# Design review: a nanobody against a Curtobacterium helix-turn-helix protein

The target was a helix-turn-helix domain-containing protein from Curtobacterium, or possibly one domain of it.

Target sequence: MTVDAPMKTELPSPRLRRLLTLAETADALRKNESQLRWMIQQKTAPPHAKVGGRIYFDADLLAAWLDEQFEASA

Starting nanobody: EVQLVESGGGQVETGGSLRLSCQASGSIDLLLHMAWFRQRPGKEREFVATINVDDGSTTYGSSVKGRFTISRDNAKSTVYLQMNSLKPEDTAVYYCYASEIYYSSWGQGTQVTVSS

The two are predicted to dock like this:
Amino acid sequence: MTVDAPMKTELPSPRLRRLLTLAETADALRKNESQLRWMIQQKTAPPHAKVGGRIYFDADLLAAWLDEQFEASA
Amino acid sequence: EVQLVESGGGQVETGGSLRLSCQASGSIDLLLHMAWFRQRPGKEREFVATINVDDGSTTYGSSVKGRFTISRDNAKSTVYLQMNSLKPEDTAVYYCYASEIYYSSWGQGTQVTVSS
């Protein structure tokens, strides 16, 4: 029978890899966690949210944020 | 998981304003961010704005910063996009996006057309 492919909303199989930890995001930005925490405090960090007291970053929003950084205006 | 319904699109002249709404329904307890993306003709979907559901912090794409404002109803799972000083380049299908702990959700989109 047909099984719907997971796209964005459907399967109960969680895609936890779509949320990045503070450490994973810091690595992606070539920074350490302290630097990323400072960016959060200064409101210059990528979009983030707390889940159970820990900071996570949505992969699609992070990718979009990175695209904005590379679209430097002259 | 949530279901997203956008509304408020339409046609407006250059310099005009529109306000988009996106209502999230279903299991909204796990929402982290709500956002807007858009797809201009012949282009890839691009980021417009996002708002953190808990603390209300916002981030904007560079092409809309200063002209668009994202906001959220505190008591509701509704997000708004106030679009001012509209340009023909803002013509696009605007998509609502919800980031949840386990899922992400996209709306079906609403068309915005800005005429000269």

The site combined an apolar surface (target L19, P47, A49, V51 and L61) with acidic D58, D60 and E68 and basic R15 and R18. All structures and outcomes here are computed predictions, untested by experiment. Numbering is sequential along each chain and follows no antibody scheme. Each trial modified the parent sequence, meaning the best design up to that point, and was compared with it.

## CDR3 and the charged side of the site

Trial 1 made T50D/S104K. Binder T50, in CDR2, had rested on target P47 and L61, while S104, in CDR3, grazed target R18. In the prediction, the variant looked like a worse binder than the parent sequence. K104 gained a salt bridge to target D60, a backbone hydrogen bond with R15 and packing against R15 and R17, but D50 scarcely reached its former partners and binder T59 lost target P47. Placing a carboxylate against apolar residues may have outweighed the gains.

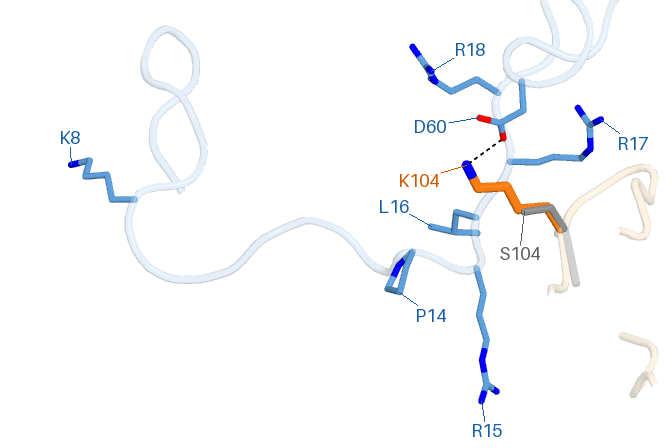
S104K is shown with the old side chain gray, the new one orange and target residues, including R15, R17 and D60, blue. Only one of the repeated predictions is pictured each time, with dashes for its possible hydrogen bonds; the text goes by what most predictions agree on, which may be fewer bonds.

Trial 2 made S104N/S105W, replacing the serine near target R18 and a neighbor with no steady contact. By the model's reckoning, the variant was a weaker binder. N104 lay against target R18 and hydrogen-bonded to D60, while W105 found no lasting partner. These contacts did not explain the loss.

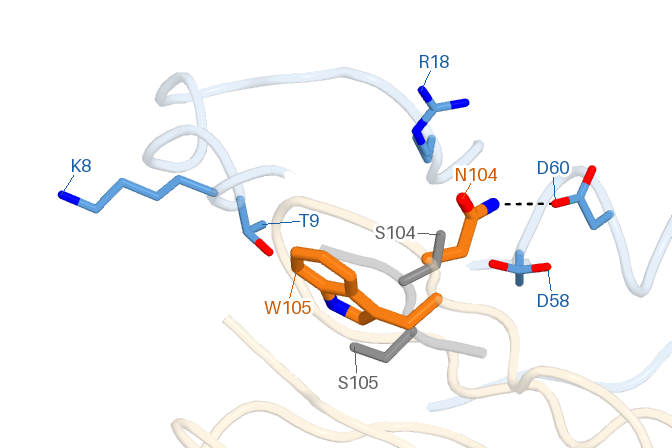
S104N/S105W is shown with target R18, D58 and D60.

Trial 3 made Y102I, removing a CDR3 ring that leaned on target L16. Carrying it, the modelled complex appeared less stable. I102 only brushed target R15 and R17, and the binder shifted, separating its T50 from target L61 and bringing its E46 near target E68. Lost packing and repulsion between the glutamates were plausible causes.

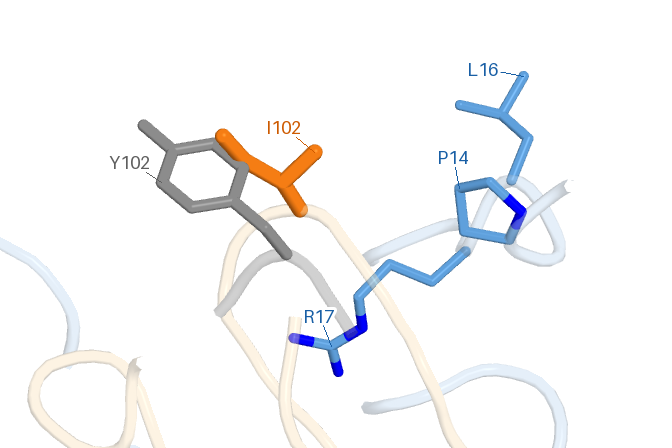
Y102I is shown with target P14, L16 and R17.

Trial 4 made V53I/Y97W. Binder V53, in CDR2, had no steady contact, whereas Y97, in CDR3, hydrogen-bonded to target D58 and D60 and lay against D58 and L61. With both in place, the binder was predicted to outperform the parent sequence, and replaced it. W97 covered target D58, D60 and L61 without those hydrogen bonds, and binder S99 lost its packing on D58. Since I53 still had no partner, the broader indole was the likelier contributor.

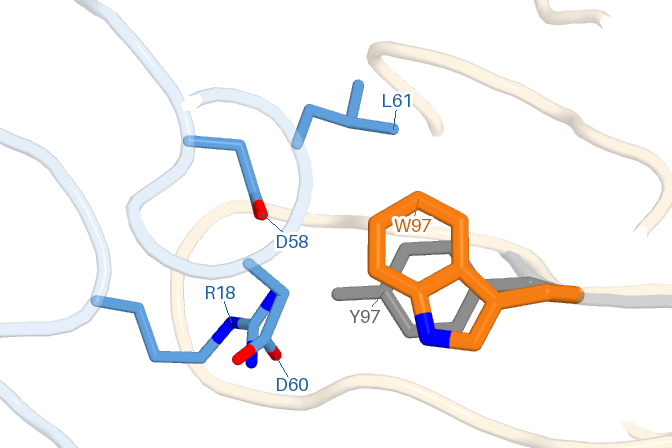
Y97W is shown with target R18, D58, D60 and L61.

Trial 5 made E100S/Y102F in CDR3, where E100 grazed target R18 and Y102 rested on target L16. For predicted binding, the pair was beneficial and was carried forward. S100 stayed near target R18, F102 lightly touched P14 and R18, and binder H33 gained packing on target H48. Such faint contacts gave no clear explanation, and neither substitution was isolated.

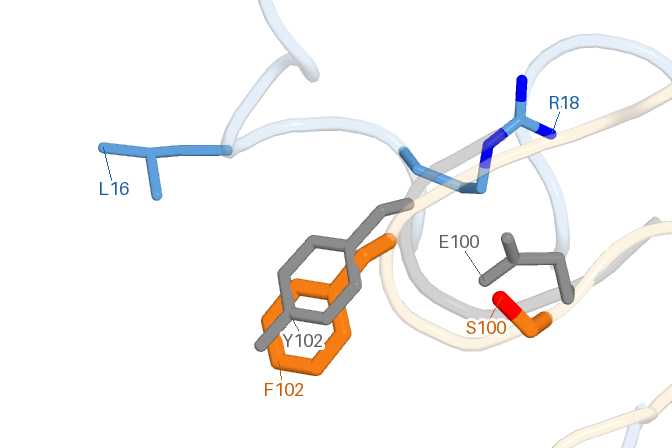
E100S/Y102F is shown with target L16 and R18.

## The center, around target P47, D58 and L61

Trial 6 made T50Y/S99M. Binder T50 sat on target P47 and L61, and S99, in CDR3, hydrogen-bonded to target D58. The pair was strongly unfavorable for predicted binding. No reliable binding pose emerged, so new contacts could not be assigned. Crowding at position 50 or loss of the serine's hydrogen bond could have been responsible.

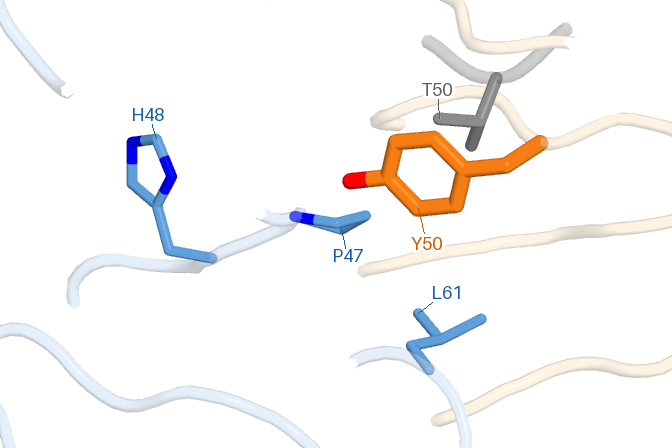
T50Y is shown with target P47, H48 and L61.

Trial 7 made H33L/S104Y. Binder H33, in CDR1, contacted target P47, H48 and L61, and S104 now hydrogen-bonded to target R18. The variant looked like a far worse binder in the model, which could not place it with confidence. Losing either the flat histidine ring or the serine's bond may have mattered.

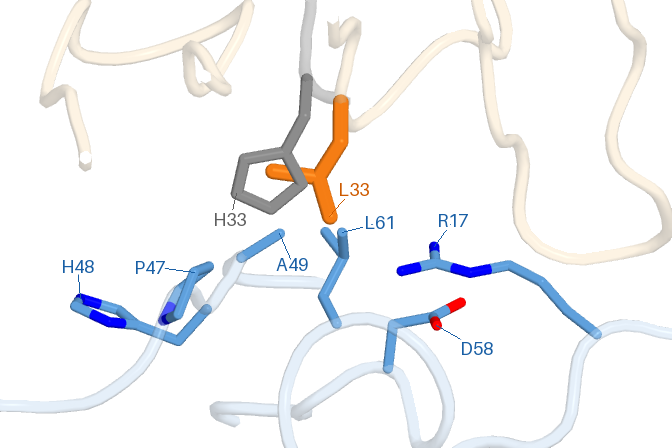
H33L is shown with target P47, H48, A49 and L61.

Trial 8 made T59V/S99Y, changing a CDR2 threonine on target P47 and the serine bonded to target D58. By the model's reckoning, this was a much weaker binder, with no dependable pose. Valine is close to threonine in size, which made the bulky tyrosine the likelier cause.

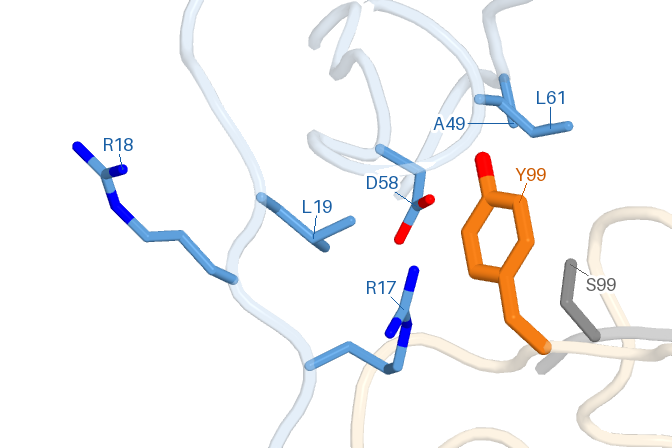
S99Y is shown with target R17, L19 and D58.

Trial 9 made L32G/S99L. Binder L32, in CDR1, nestled against target L19, A49 and V51, while S99 held target D58. Carrying the pair, the predicted complex appeared far less stable, and its geometry was uncertain. Glycine removed a hydrophobic side chain and leucine could not replace the serine's hydrogen bond; either might have sufficed.

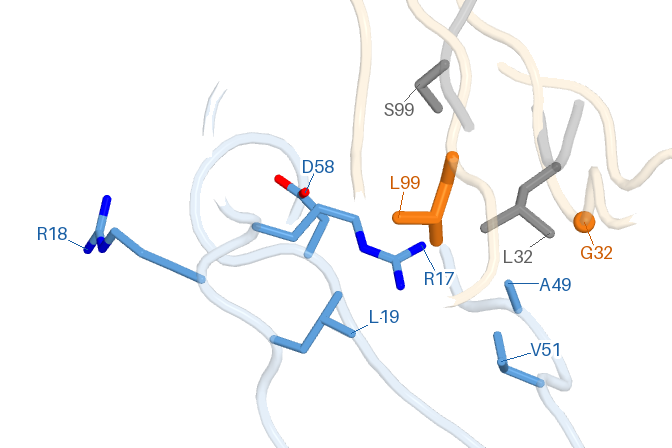
L32G/S99L is shown with target L19, A49, V51 and D58.

Trial 10 made L32Y/H33R, replacing the CDR1 residues that together covered target L19, P47, H48, A49, V51 and L61. With these in place, the binder was predicted to underperform the parent sequence badly. No trustworthy pose was found. Added bulk and charge probably fitted this largely apolar surface poorly.

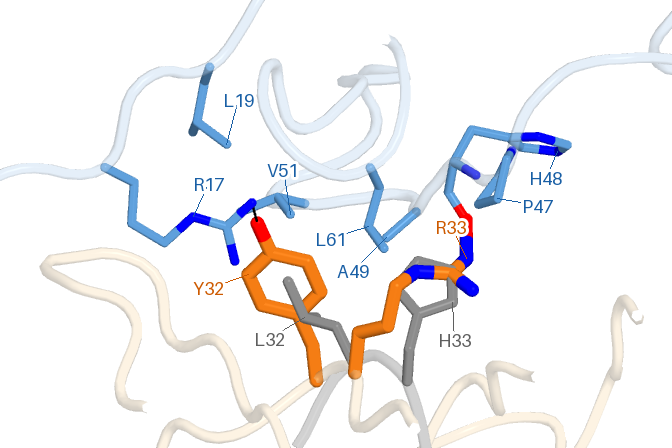
L32Y/H33R is shown with target L19, P47, H48 and V51.

## CDR3 across target R18, L19 and D60

Trial 11 made W97Y/S104P, where W97 lay on target D58 and L61 and S104 bonded to target R18. For modelled binding, the pair was harmful. Y97 recovered its hydrogen bonds to target D58 and D60, but P104 only rested against R18, and binder H33 and I101 lost packing on target H48 and L19, respectively. The restored bonds apparently did not repay those losses.

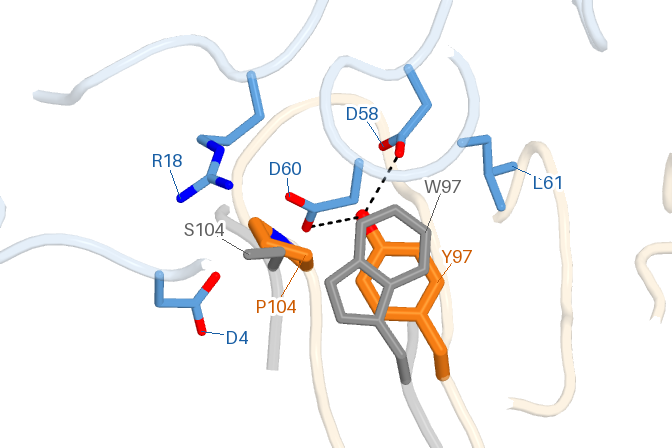
W97Y/S104P is shown with target R18, D58, D60 and L61.

Trial 12 made T50M/I101D. Binder T50 touched target P47 and L61, and I101, in CDR3, touched target L19 and V51. The pair was computed to be highly unfavorable for binding and gave no reliable pose. Burying an aspartate against aliphatic side chains is costly, and methionine may also have crowded position 50.

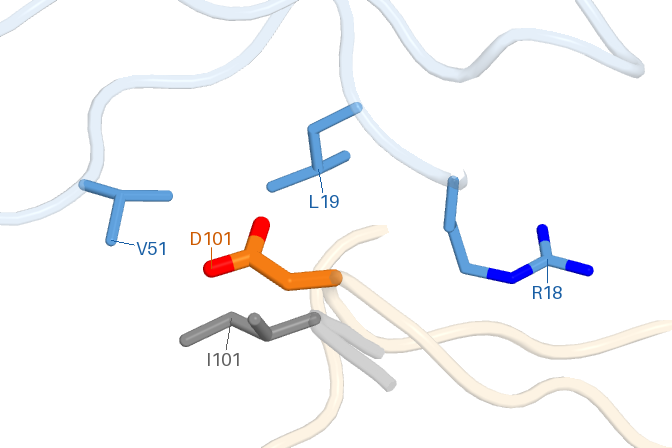
I101D is laid onto the parent's pose beside target R18, L19 and V51.

Trial 13 made I101F/S104N, changing the isoleucine on target L19 and V51 and the serine bonded to target R18. The modelled variant looked like a far worse binder. Yet F101 kept both partners, and N104 hydrogen-bonded to target R18 and D60. The contacts left the drop unexplained.

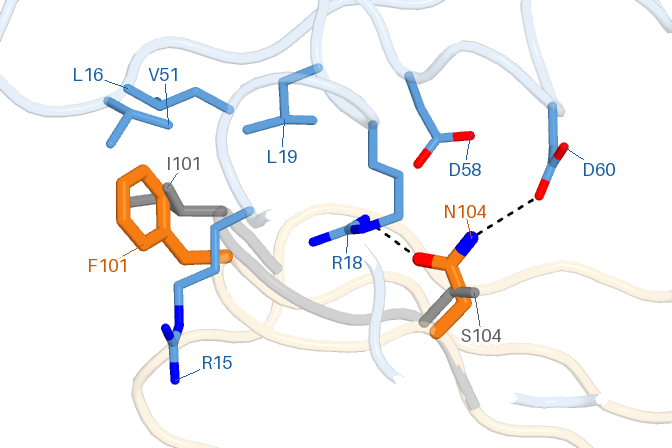
I101F/S104N is shown with target R18, L19, V51 and D60.

Trial 14 made W97F, shrinking the ring over target D58 and L61. By the model's reckoning, the variant was a much weaker binder. F97 touched target D58, D60 and L61, but the pose moved. Binder F37 and S99 gained packing, while H33, T50 and I101 lost it on target H48, L61 and L19, respectively. The larger indole therefore seemed to help seat all three loops.

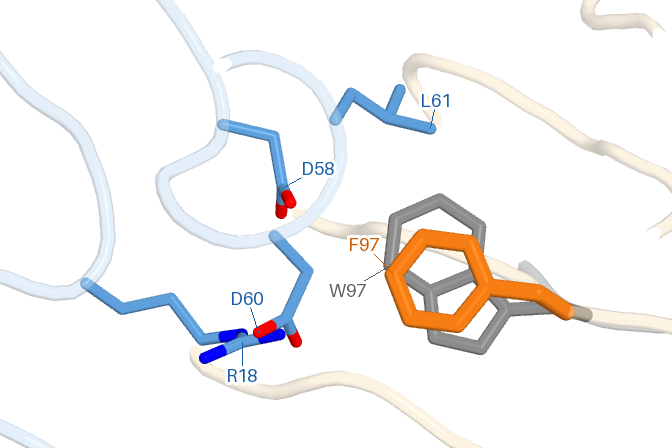
W97F is shown with target D58, D60 and L61.

Trial 15 made S104T, adding a methyl group to the serine bonded to target R18. Carrying it, the computed complex appeared far less stable. T104 lost that bond and merely grazed target D58, while binder I101 lost target L19. Branching may have misdirected the hydroxyl and disturbed the loop.

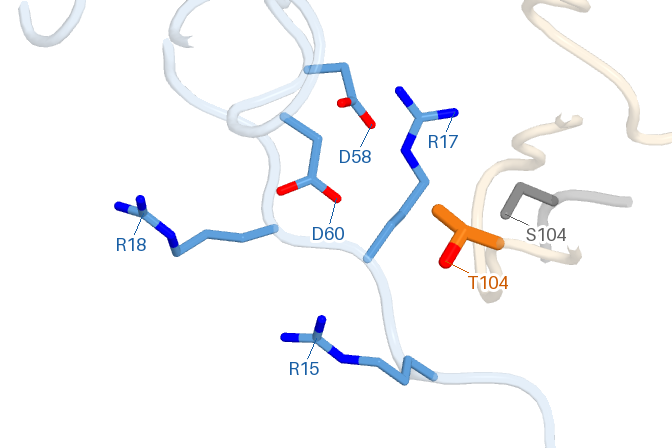
S104T is shown with target R18, D58 and D60.

## The target's proline loop and neighboring strand

Trial 16 made T59W, at the CDR2 position touching target P47. With it in place, the binder was predicted to outperform the parent sequence, and the substitution was kept. W59 spread across target P46, P47 and H48 and hydrogen-bonded to the A45 backbone, although binder H33 lost its packing on H48. Indoles stack well on prolines and can donate a hydrogen bond, which probably explained the gain.

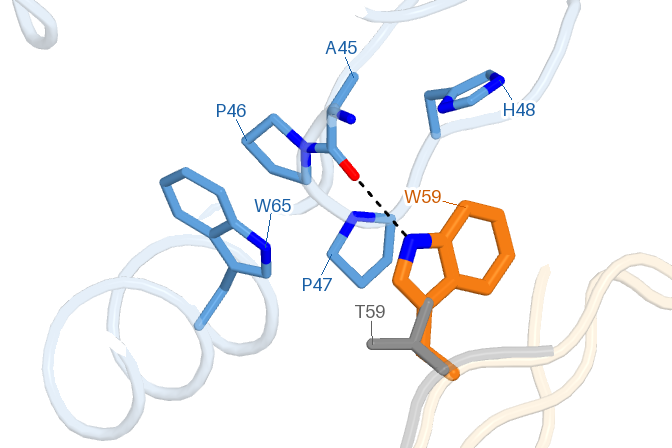
T59W is shown with target A45, P46, P47 and H48.

Trial 17 made T50I, at the threonine against target P47 and L61. For predicted binding, it was very harmful, leaving no credible pose. Greater hydrophobicity was evidently insufficient; the position seemed to need threonine's compact shape, its hydroxyl or both.

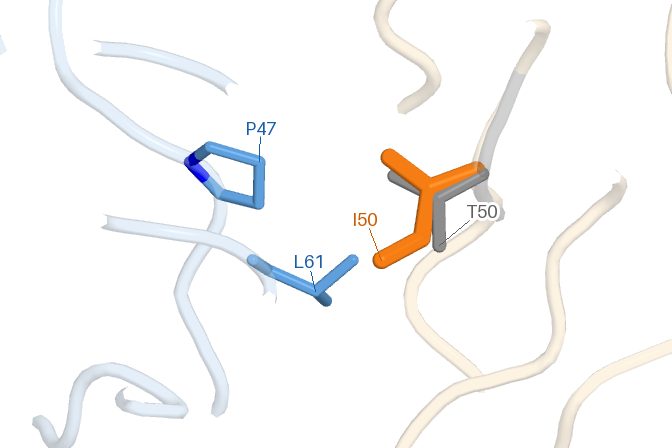
T50I is laid onto the parent's pose beside target P47 and L61.

Trial 18 made S99R/I101R, replacing the serine bonded to target D58 and the isoleucine on target L19 and V51. The pair was roughly neutral for predicted binding and was not kept. In a shifted pose, R99 formed a salt bridge with target D58, bonded to the R17 backbone and reached L19, while R101 retained target V51. Binder E1, F102 and Y103 gained contacts, but S104 lost target R18. Gains and losses seemingly cancelled.

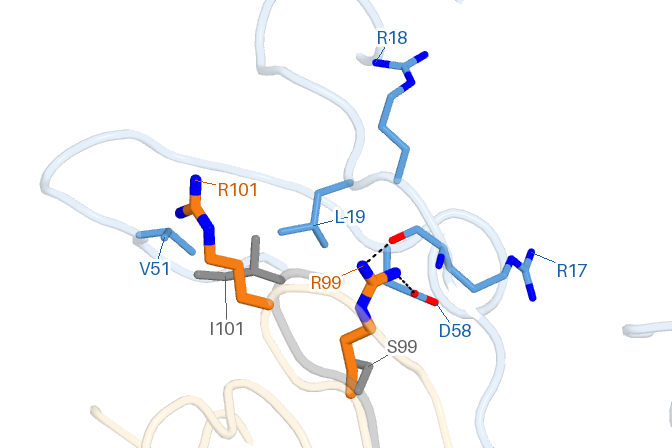
S99R/I101R is shown with target R17, L19, V51 and D58, the old binder laid onto the new pose.

Trial 19 made H33F/F102T. Binder H33 bonded to the target's H48 backbone and touched L61, while F102 skimmed target R15 and R18. In the model, the variant looked like neither a better nor a worse binder, so the parent sequence stood. F33 contacted target P47, H48, A49, D58 and L61, T102 remained peripheral, and binder L32 lost target A49. Broader ring packing may have offset the missing hydrogen bond.

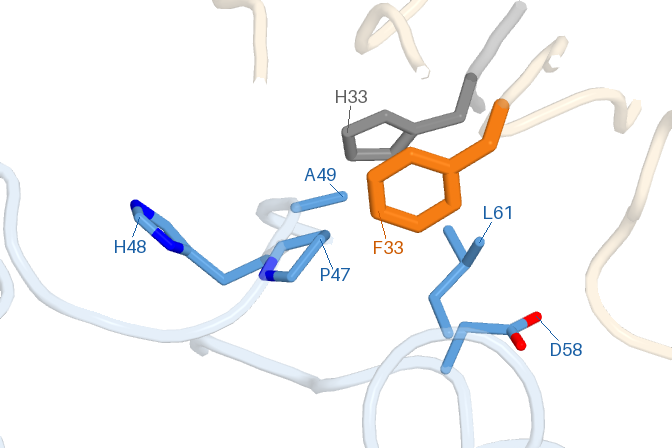
H33F is shown with target P47, H48, A49, D58 and L61.

## The whole interface

The best design came from trial 16 and carried V53I/T59W/Y97W/E100S/Y102F. It was predicted to bind far better than the starting nanobody, with a confidently modelled interface.

Final sequence: EVQLVESGGGQVETGGSLRLSCQASGSIDLLLHMAWFRQRPGKEREFVATINIDDGSTWYGSSVKGRFTISRDNAKSTVYLQMNSLKPEDTAVYYCWASSIFYSSWGQGTQVTVSS

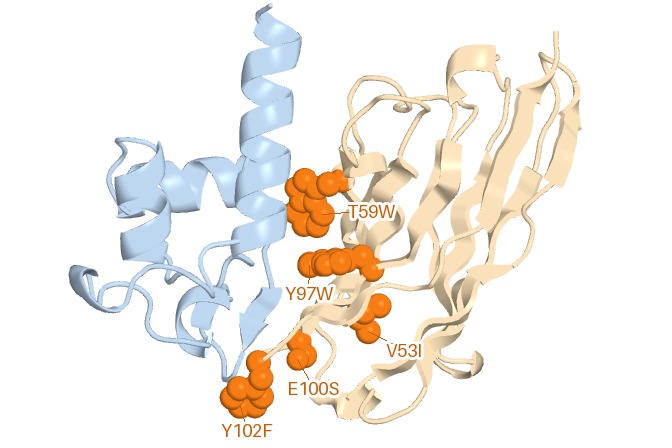
The final complex is shown with the target pale blue, the binder pale orange and the substituted side chains as orange spheres.

The predictions favored two binder tryptophans: W59 over the target's P46 and P47, and W97 over its D58 and L61. They also favored keeping small hydroxyl residues, T50 against target P47 and L61 and S104 bonded to target R18, where even T50I and S104T were very costly. Binder H33 and N52 bonded to the target's H48 backbone, while framework F47 and S62 met target A64 and E68; of these, only H33 was varied.

Paired substitutions gave less certain support for aliphatic L32 and I101 over target L19 and V51, a flat ring at binder position 33, and a side chain at 99 able to bond with target D58, either serine or, alongside R101, arginine. The predictions argued against smaller rings at 97, bulk at 50, acidic residues at 50 or 101, and large hydrophobic residues at 99. Extra local contacts often accompanied worse predicted binding, so the fit of the whole interface was the better guide.